# Side-chain edits at the interface of a minibinder and an AlpA family regulator

The target was an AlpA family transcriptional regulator from Burkholderiales, or possibly one domain of it, and the binder was a helical miniprotein of 80 residues.

Target sequence: MATHTDTAARVDTAGIAAMLGCTRAHVTDRLTKRPDFPKPFINVSQKMRYWRLGDVQAFLQGKRGTR

Starting binder sequence: SLADQEKLARILNMVTEQLLDFHGVSPEKRIILRRLAAIVTASVVRLVASRSENFSDDDREEGVLKFIDIMEALIARVNQ

Predicted starting complex, target first:
């Protein structure tokens, strides 16, 4: 079960899409390919990629002016 | 099946190395953590195998997520 701390929680592309209210395809094809998007801490395959929730949140708050 | 078990073990080994890299674990601490990871890998593979002979994608992902949680706790303890 995921913890409630930002540093312990993790998110996949579906979770990132839900956070943004956009499609999973947009996350997979555009957002995660940006050079400034945080690296996943686990990357086994396209279907098994996980990010720290806190890293994604920090990116979104620090990069709100970028697309 | 044995093929499914071997595949999951390979995935968990990849996950181990990625976690060690992500957390910047020193070479000497990697020795103990890899030994612990081997024990956890065997346990996770057995748990998943106890549910079915053939592993679904969901079974594999559940196993990987449990493994990540366990290894994160061990890394935090060793890396403090």
């Amino acid at each position: 079960m995921a913890t409630h701390t930002d540093t312990a929680a993790r998110v996949d592309t579906a979770g990132i899409a839900a956070m943004l209210g956009c499609t999973r395809a947009h996350v997979t094809d555009r957002l995660t390919k940006r050079p400034d998007f945080p690296k996943p801490f686990i990357n086994v395959s396209q279907k098994m990629r996980y990010w720290r929730l806190g890293d994604v949140q920090a990116f979104l708050q620090g990069k709100r002016g970028t697309r | 099946s044995l093929a499914d078990q071997e595949k999951l073990a390979r995935i968990l080994n990849m996950v181990t190395e990625q976690l060690l890299d992500f957390h910047g674990v020193s070479p000497e601490k990697r020795i103990i953590l890899r030994r612990l990871a081997a024990i956890v890998t065997a346990s996770v593979v057995r748990l998943v195998a106890s549910r079915s002979e053939n592993f679904s994608d969901d079974d594999r992902e559940e196993g990987v997520l449990k493994f990540i949680d366990i290894m994160e706790a061990l890394i935090a303890r060793v890396n403090q």

The site lay on the target's strands, which presented F41, I42, N43, V44, M48 and Y50, and on loops carrying the charged R10, D12, K47 and R52. Binder helix 1 ran along target residues F41 to V44 and reached R52. Helix 3 met the target's F41, I42, M48 and Y50 and formed salt bridges with its R10 and R52.

All structures and outcomes described here were computed from models of the interface, and none was measured. Each mutant was compared with the best design up to that point, called the parent. Edited positions always belong to the binder.

## Helix 3 beside target R10 and Y50

The first mutant, I to L at position 68, left predicted binding essentially unchanged. I68 had rested against the target's F41, I42 and Y50, and leucine kept the latter two while exchanging F41 for R10. Elsewhere, binder D57 gained a salt bridge to target K47, while binder M14 and L65 lost their packing against target V44 and R10, respectively. These shifts apparently balanced, and isoleucine was retained.

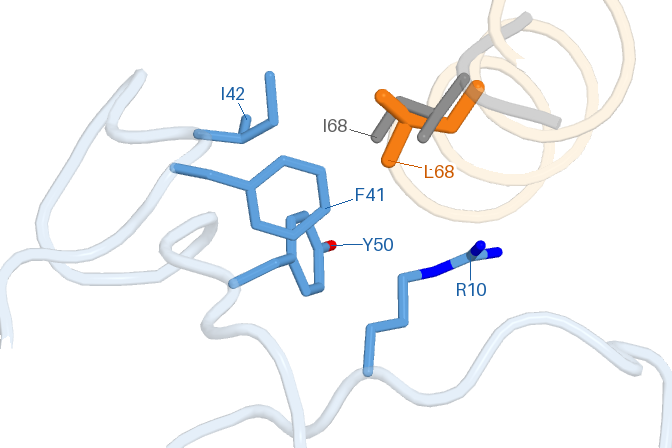
I to L at position 68, with the old side chain in gray, the new one in orange and target R10, F41, I42 and Y50 in blue. Each close-up shows one of several predicted models, with close polar atoms joined by dashes; the text counts only contacts that most of the models share.

L to N at position 65 was predicted to improve binding. Leucine had lain against target R10 and Y50, whereas asparagine hydrogen-bonded to R10, with both side-chain and backbone bonding involved. Binder I68 moved its packing from target F41 to R10, and binder E61 lost a hydrogen bond to target Y50. A small amide probably suited the polar surroundings of the arginine better than a hydrocarbon did. This mutant became the parent.

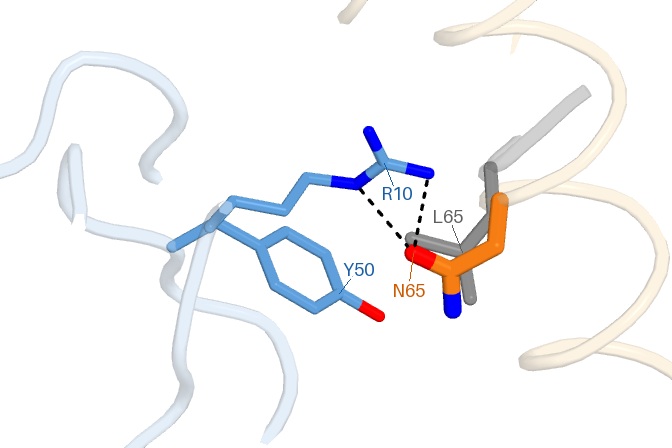
L to N at position 65, shown with target R10 and Y50.

## The target's strands and flanking arginines

With Q to S at position 18, predicted affinity decreased sharply. This helix 1 glutamine had contacted target I42 and N43 and hydrogen-bonded to the N43 backbone. The mutant could not be placed reliably on the target, so its contacts were unknown, but serine was probably too short to reach that backbone.

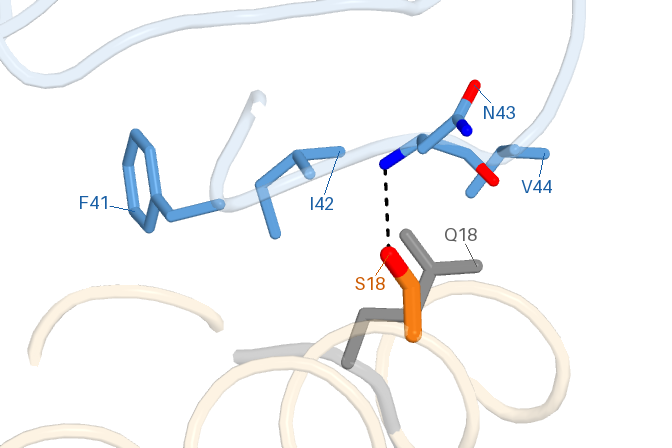
Q to S at position 18, beside target F41, I42, N43 and V44.

A helix 3 mutant combined V to L at position 64, D to A at position 69 and E to K at position 72, and its predicted binding was greatly reduced. In the parent, V64 touched target M48, while D69 and E72 formed salt bridges with target R10 and R52, respectively. No dependable complex emerged. Removing both carboxylates and setting a lysine near an arginine was a plausible cause, although the edits could not be separated.

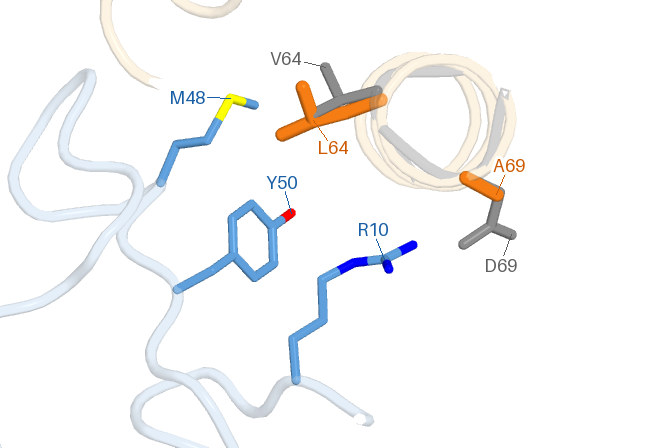
V to L at position 64 and D to A at position 69, with the mutant laid onto the parent's pose beside target R10, M48 and Y50.

V to L at position 15 had a strongly negative predicted effect. V15, in helix 1, had sat against target I42, and with leucine the binding mode became uncertain. Since both side chains are hydrophobic, the result suggested a snug space that could not take a longer, differently branched residue.

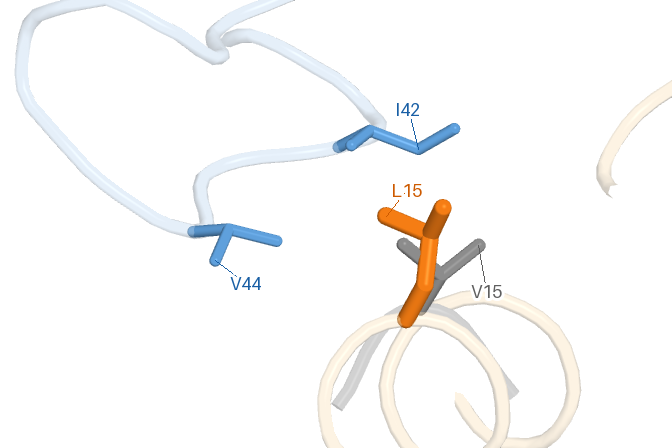
V to L at position 15, near target I42 and V44.

The single edit D to K at position 69 was predicted to impair binding severely. It replaced the salt-bridge partner of target R10 with another positive charge. The model gave no trustworthy arrangement of the chains, so the lost ion pair and possible repulsion remained inferences.

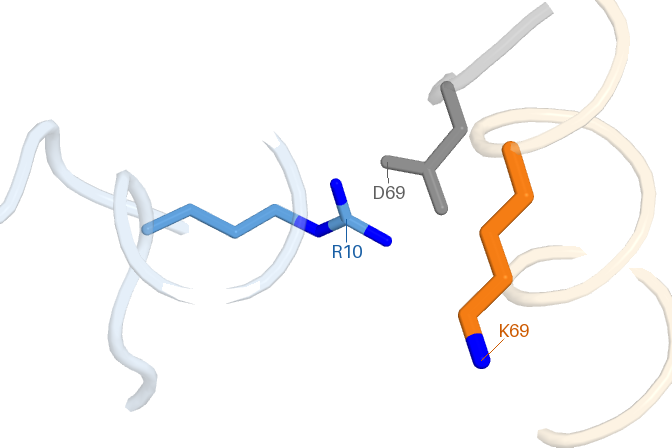
D to K at position 69, shown with target R10.

A mutant carrying F to L at position 22, E to D at position 61 and N to M at position 65 was predicted to bind far more weakly. In the parent, F22 lay against target F41 and R52, E61 sat near the like charge of target D12, and N65 hydrogen-bonded to target R10. The new contacts could not be established. Loss of the ring or of the amide may have mattered, but no single edit could be blamed.

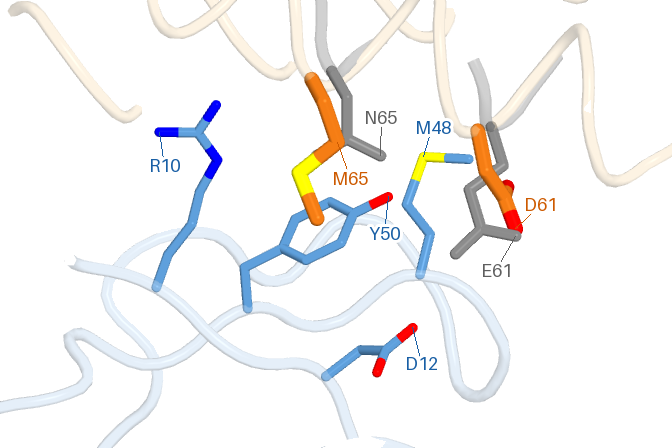
N to M at position 65 and E to D at position 61, among target R10, D12, M48 and Y50.

When V to M at position 15, D to E at position 69 and E to Y at position 72 were made together, predicted affinity fell steeply. The edits lengthened the side chain facing target I42, extended the acid paired with target R10 and removed the acid paired with target R52. Any of these could have disturbed the fit, and the modelled complex was too uncertain to distinguish them. The parent still differed from the start only by N65.

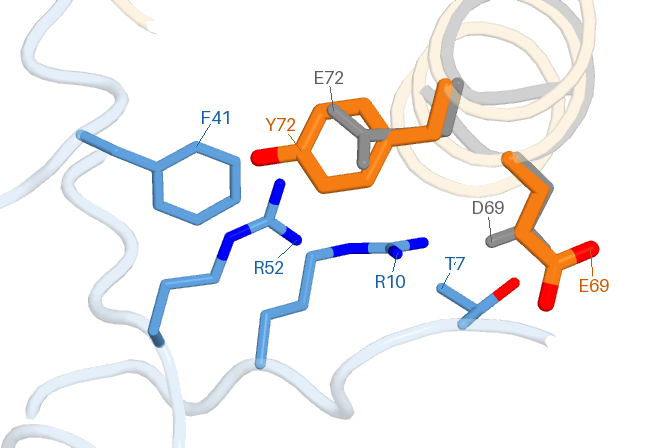
E to Y at position 72 and D to E at position 69, with the mutant laid onto the parent's pose beside target T7, R10, F41 and R52.

## The hydrophobic surface from target F41 to Y50

For I to Q at position 11, the predicted effect was positive. The helix 1 isoleucine had touched target V44, and glutamine kept that contact while also reaching target M48. On helix 3, V64 gained packing against target Y50 and I68 against target I42, although binder R60 came near the like charge of target K47. The longer, flexible side chain may have let both helices settle more closely. Q11 was carried forward with N65 in the new parent.

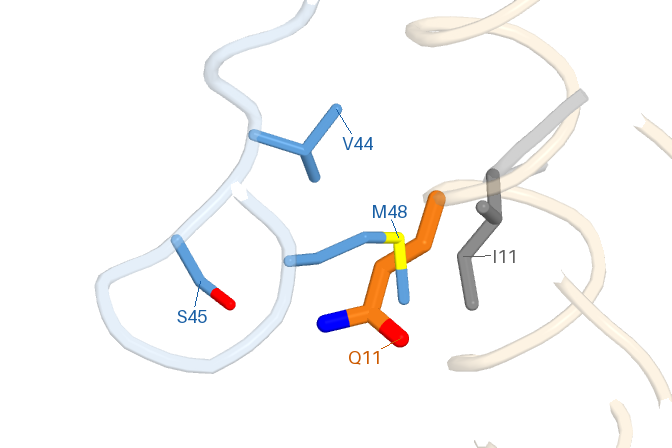
I to Q at position 11, beside target V44, S45 and M48.

F to L at position 22, now made alone, reduced predicted binding. Phenylalanine had contacted target F41 and R52, but leucine reached only F41. An aromatic face can lie against the flat, charged end of an arginine, and losing this interaction probably outweighed any relief from binder R60 moving away from target K47.

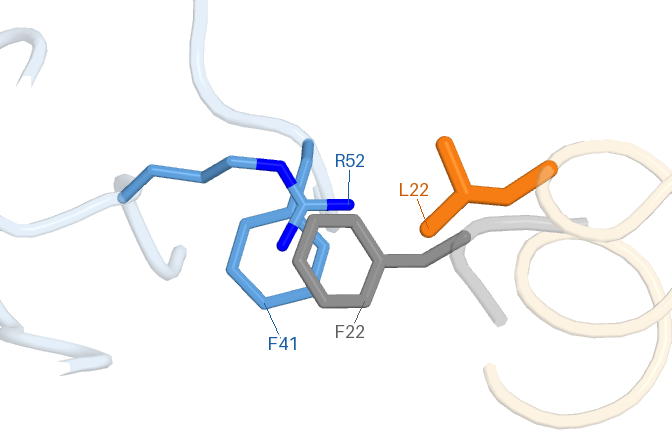
F to L at position 22, shown with target F41 and R52.

I to L at position 68 was tried again in the current parent, and predicted affinity stayed about the same. Leucine kept the contacts with target R10 and Y50 but lost that with I42, while binder E61 gained a salt bridge to target R24. The position appeared to accept either isomer, and the parent kept I68.

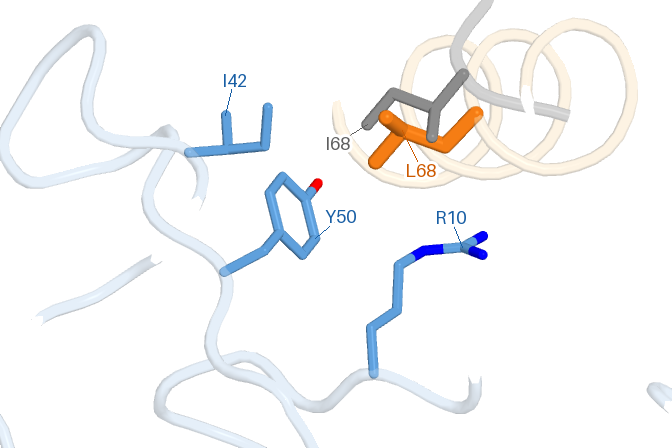
I to L at position 68, among target R10, I42 and Y50.

After L to N at position 19, predicted binding was much reduced. L19 had covered target F41 and I42 from helix 1, whereas asparagine touched only I42. Binder Q11 also lost target M48, binder V64 lost target Y50, and binder R60 drew away from target K47. An amide is costly to bury against nonpolar side chains, and here it seemed to loosen the wider interface.

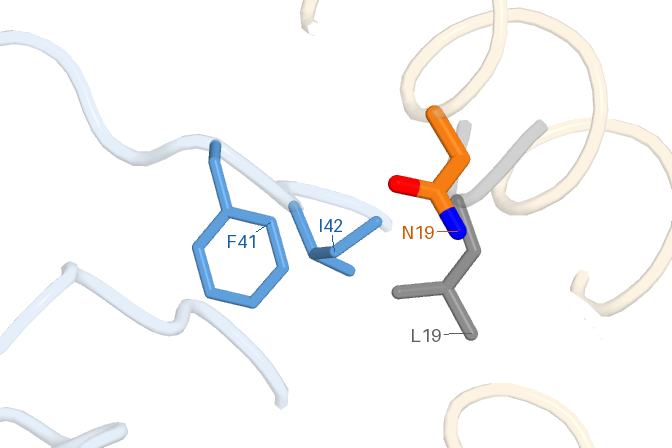
L to N at position 19, beside target F41 and I42.

Q to L at position 18 caused a large decrease in predicted affinity. Leucine made a nonpolar contact with target I42 but gave up the packing against target N43 and the hydrogen bond to its backbone. Together with the serine mutant, this suggested that the position needed both a polar group and the length to deliver it to the strand.

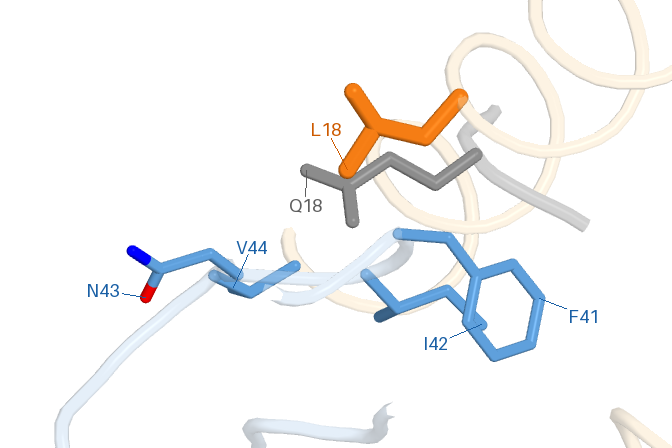
Q to L at position 18, alongside target F41, I42, N43 and V44.

## The charged loops and the strand beneath helix 1

E to S at position 61 had no appreciable predicted effect. Glutamate had been close to the negative charge of target D12, while serine only grazed target D12 and Y50, and binder D57 gained packing against target K47. Removing a like-charge pair might have been expected to help, so the repulsion was perhaps weak to begin with. The edit was not kept.

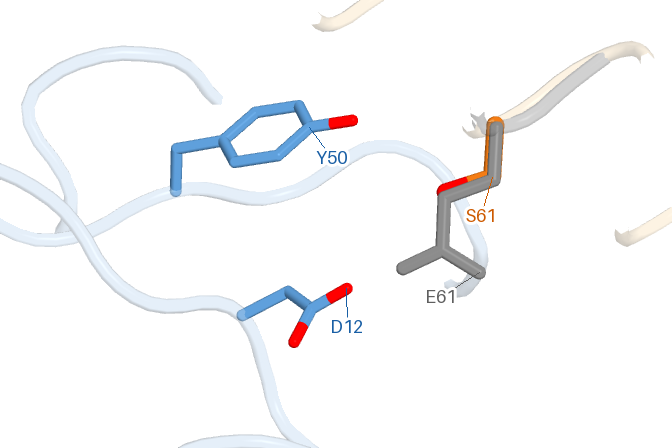
E to S at position 61, with the parent laid onto the mutant's pose near target D12 and Y50.

The mutant with V to W at position 15 was predicted to bind much more weakly. A bulky indole replaced the compact side chain on target I42, and no reliable bound structure was obtained. As with leucine, and with methionine in combination, a lack of room was the simplest interpretation.

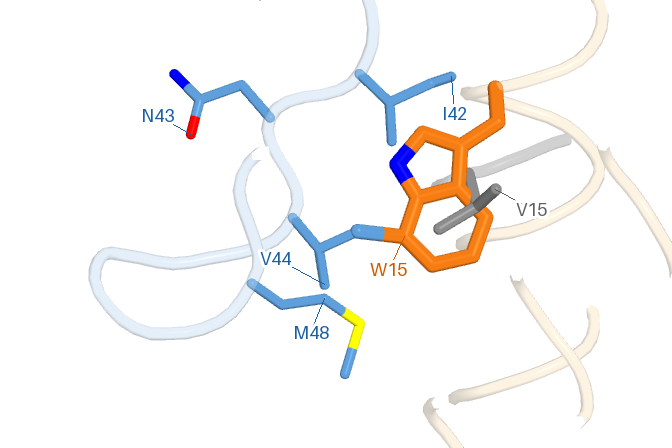
V to W at position 15, among target I42, N43, V44 and M48.

Together, Q to I at position 18, R to D at position 60 and E to Q at position 72 were predicted to impair binding greatly. I18 touched target I42 without bonding to the N43 backbone. D60 made no lasting contact where R60 had approached target K47, and Q72 merely brushed target A8 and R10 in place of the salt bridge to R52. Binder L19 also lost target F41, and the parent's salt bridge from D57 to target K47 disappeared. The result agreed with earlier edits at position 18, but the other two could also have contributed.

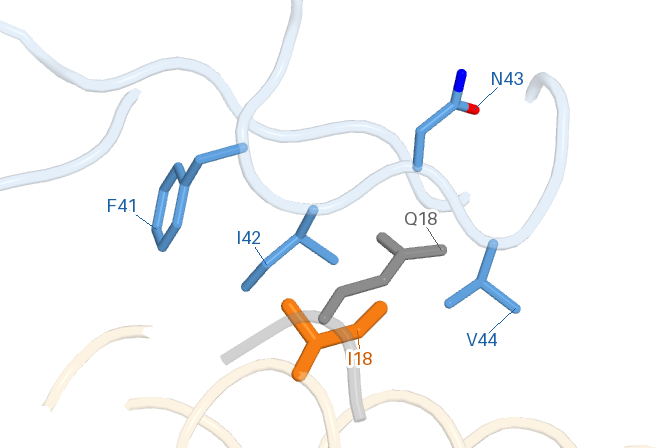
Q to I at position 18, shown with target F41, I42, N43 and V44.

## The two ends of the helix 1 contact surface

Predicted binding was about unchanged by F to W at position 22. Tryptophan lay against target F41 and R52, as phenylalanine had. Set beside the leucine result, this implied that an aromatic ring mattered more than its size. The parent was retained.

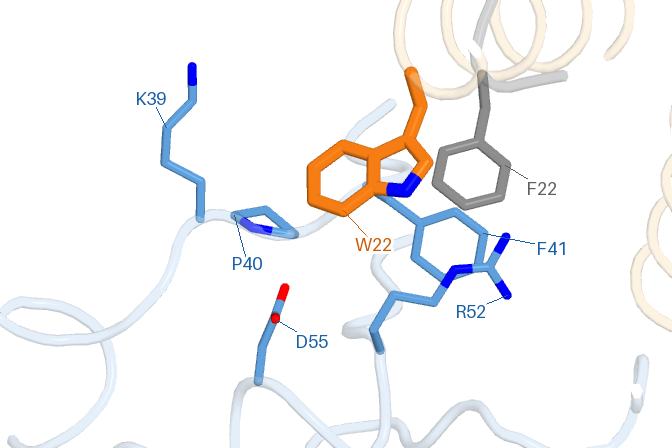
F to W at position 22, near target K39, P40, F41, R52 and D55.

With Q to W at position 11, the predicted effect was strongly negative. Tryptophan still contacted target V44 and M48, so the local contacts did not explain the loss. On helix 3, D57 lost its salt bridge to target K47 and R60 moved away from that lysine, which may mean that the large ring shifted this end of the binder.

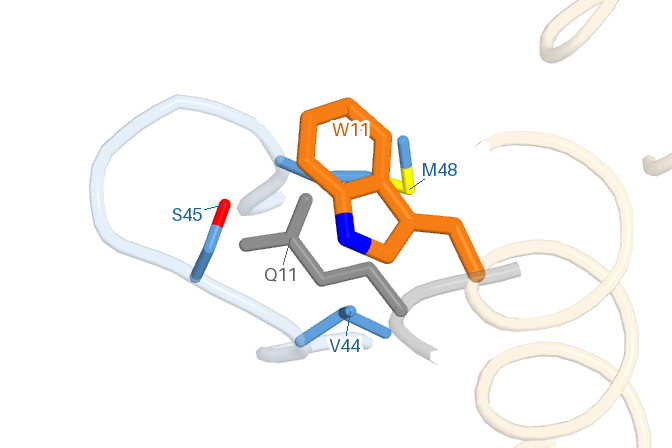
Q to W at position 11, beside target V44, S45 and M48.

A mutant combining N to H at position 13, F to H at position 22 and A to G at position 37 was predicted to bind more tightly. Position 13 in helix 1 and position 37 in helix 2 had no persistent target contact before or after. H22 preserved the ring contacts with target F41 and R52 and added a hydrogen bond to R52. That bond offered a plausible explanation, but the edit was never made alone, and indirect effects of the others could not be excluded. All three were carried forward.

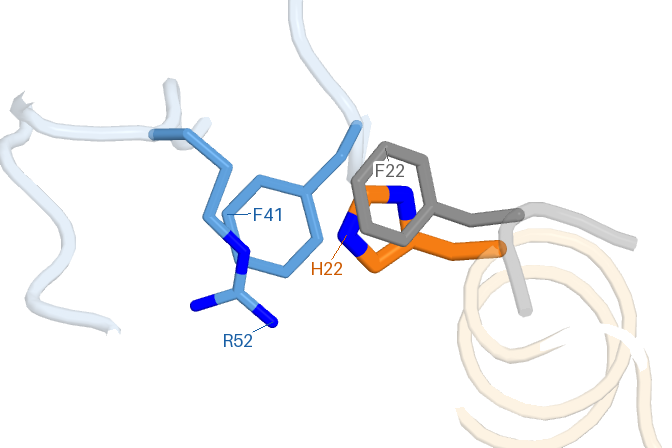
F to H at position 22, shown with target F41 and R52.

## The interface as a whole

This last mutant was the best design overall, and its predicted binding was much improved over the start. It carried Q11, H13, H22, G37 and N65.

Final binder sequence: SLADQEKLARQLHMVTEQLLDHHGVSPEKRIILRRLGAIVTASVVRLVASRSENFSDDDREEGVNKFIDIMEALIARVNQ

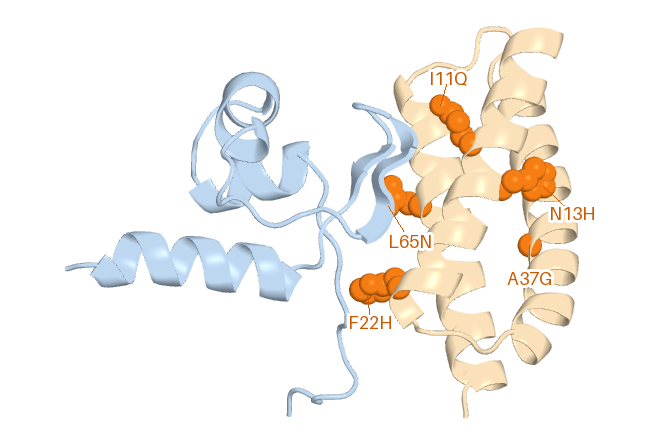
The final complex, with the target in pale blue, the binder in pale orange and side chains that differ from the start as orange spheres.

The predictions favored a binder that covered the target's hydrophobic strands closely and supplied polar partners around them. On helix 1, this meant a compact valine at position 15 against target I42, a leucine at 19 across target F41 and I42, and a glutamine at 18 reaching the backbone of target N43. Glutamine was preferred at 11, beside target V44 and M48. Position 22 called for an aromatic ring against target F41 and R52, and in the best design H22 joined the unedited H23 in hydrogen-bonding to that arginine.

On helix 3, the predictions favored asparagine at 65 and aspartate at 69 as partners for target R10. Glutamate at 72 paired with target R52 and appeared worth keeping, although it was only edited in combination. Position 68 accepted isoleucine or leucine, and position 61 glutamate or serine. The changes to avoid, according to the models, were a larger residue at 15, tryptophan at 11, loss of the amide at 18, a polar residue such as asparagine at 19, loss of the ring at 22 and a positive charge at 69.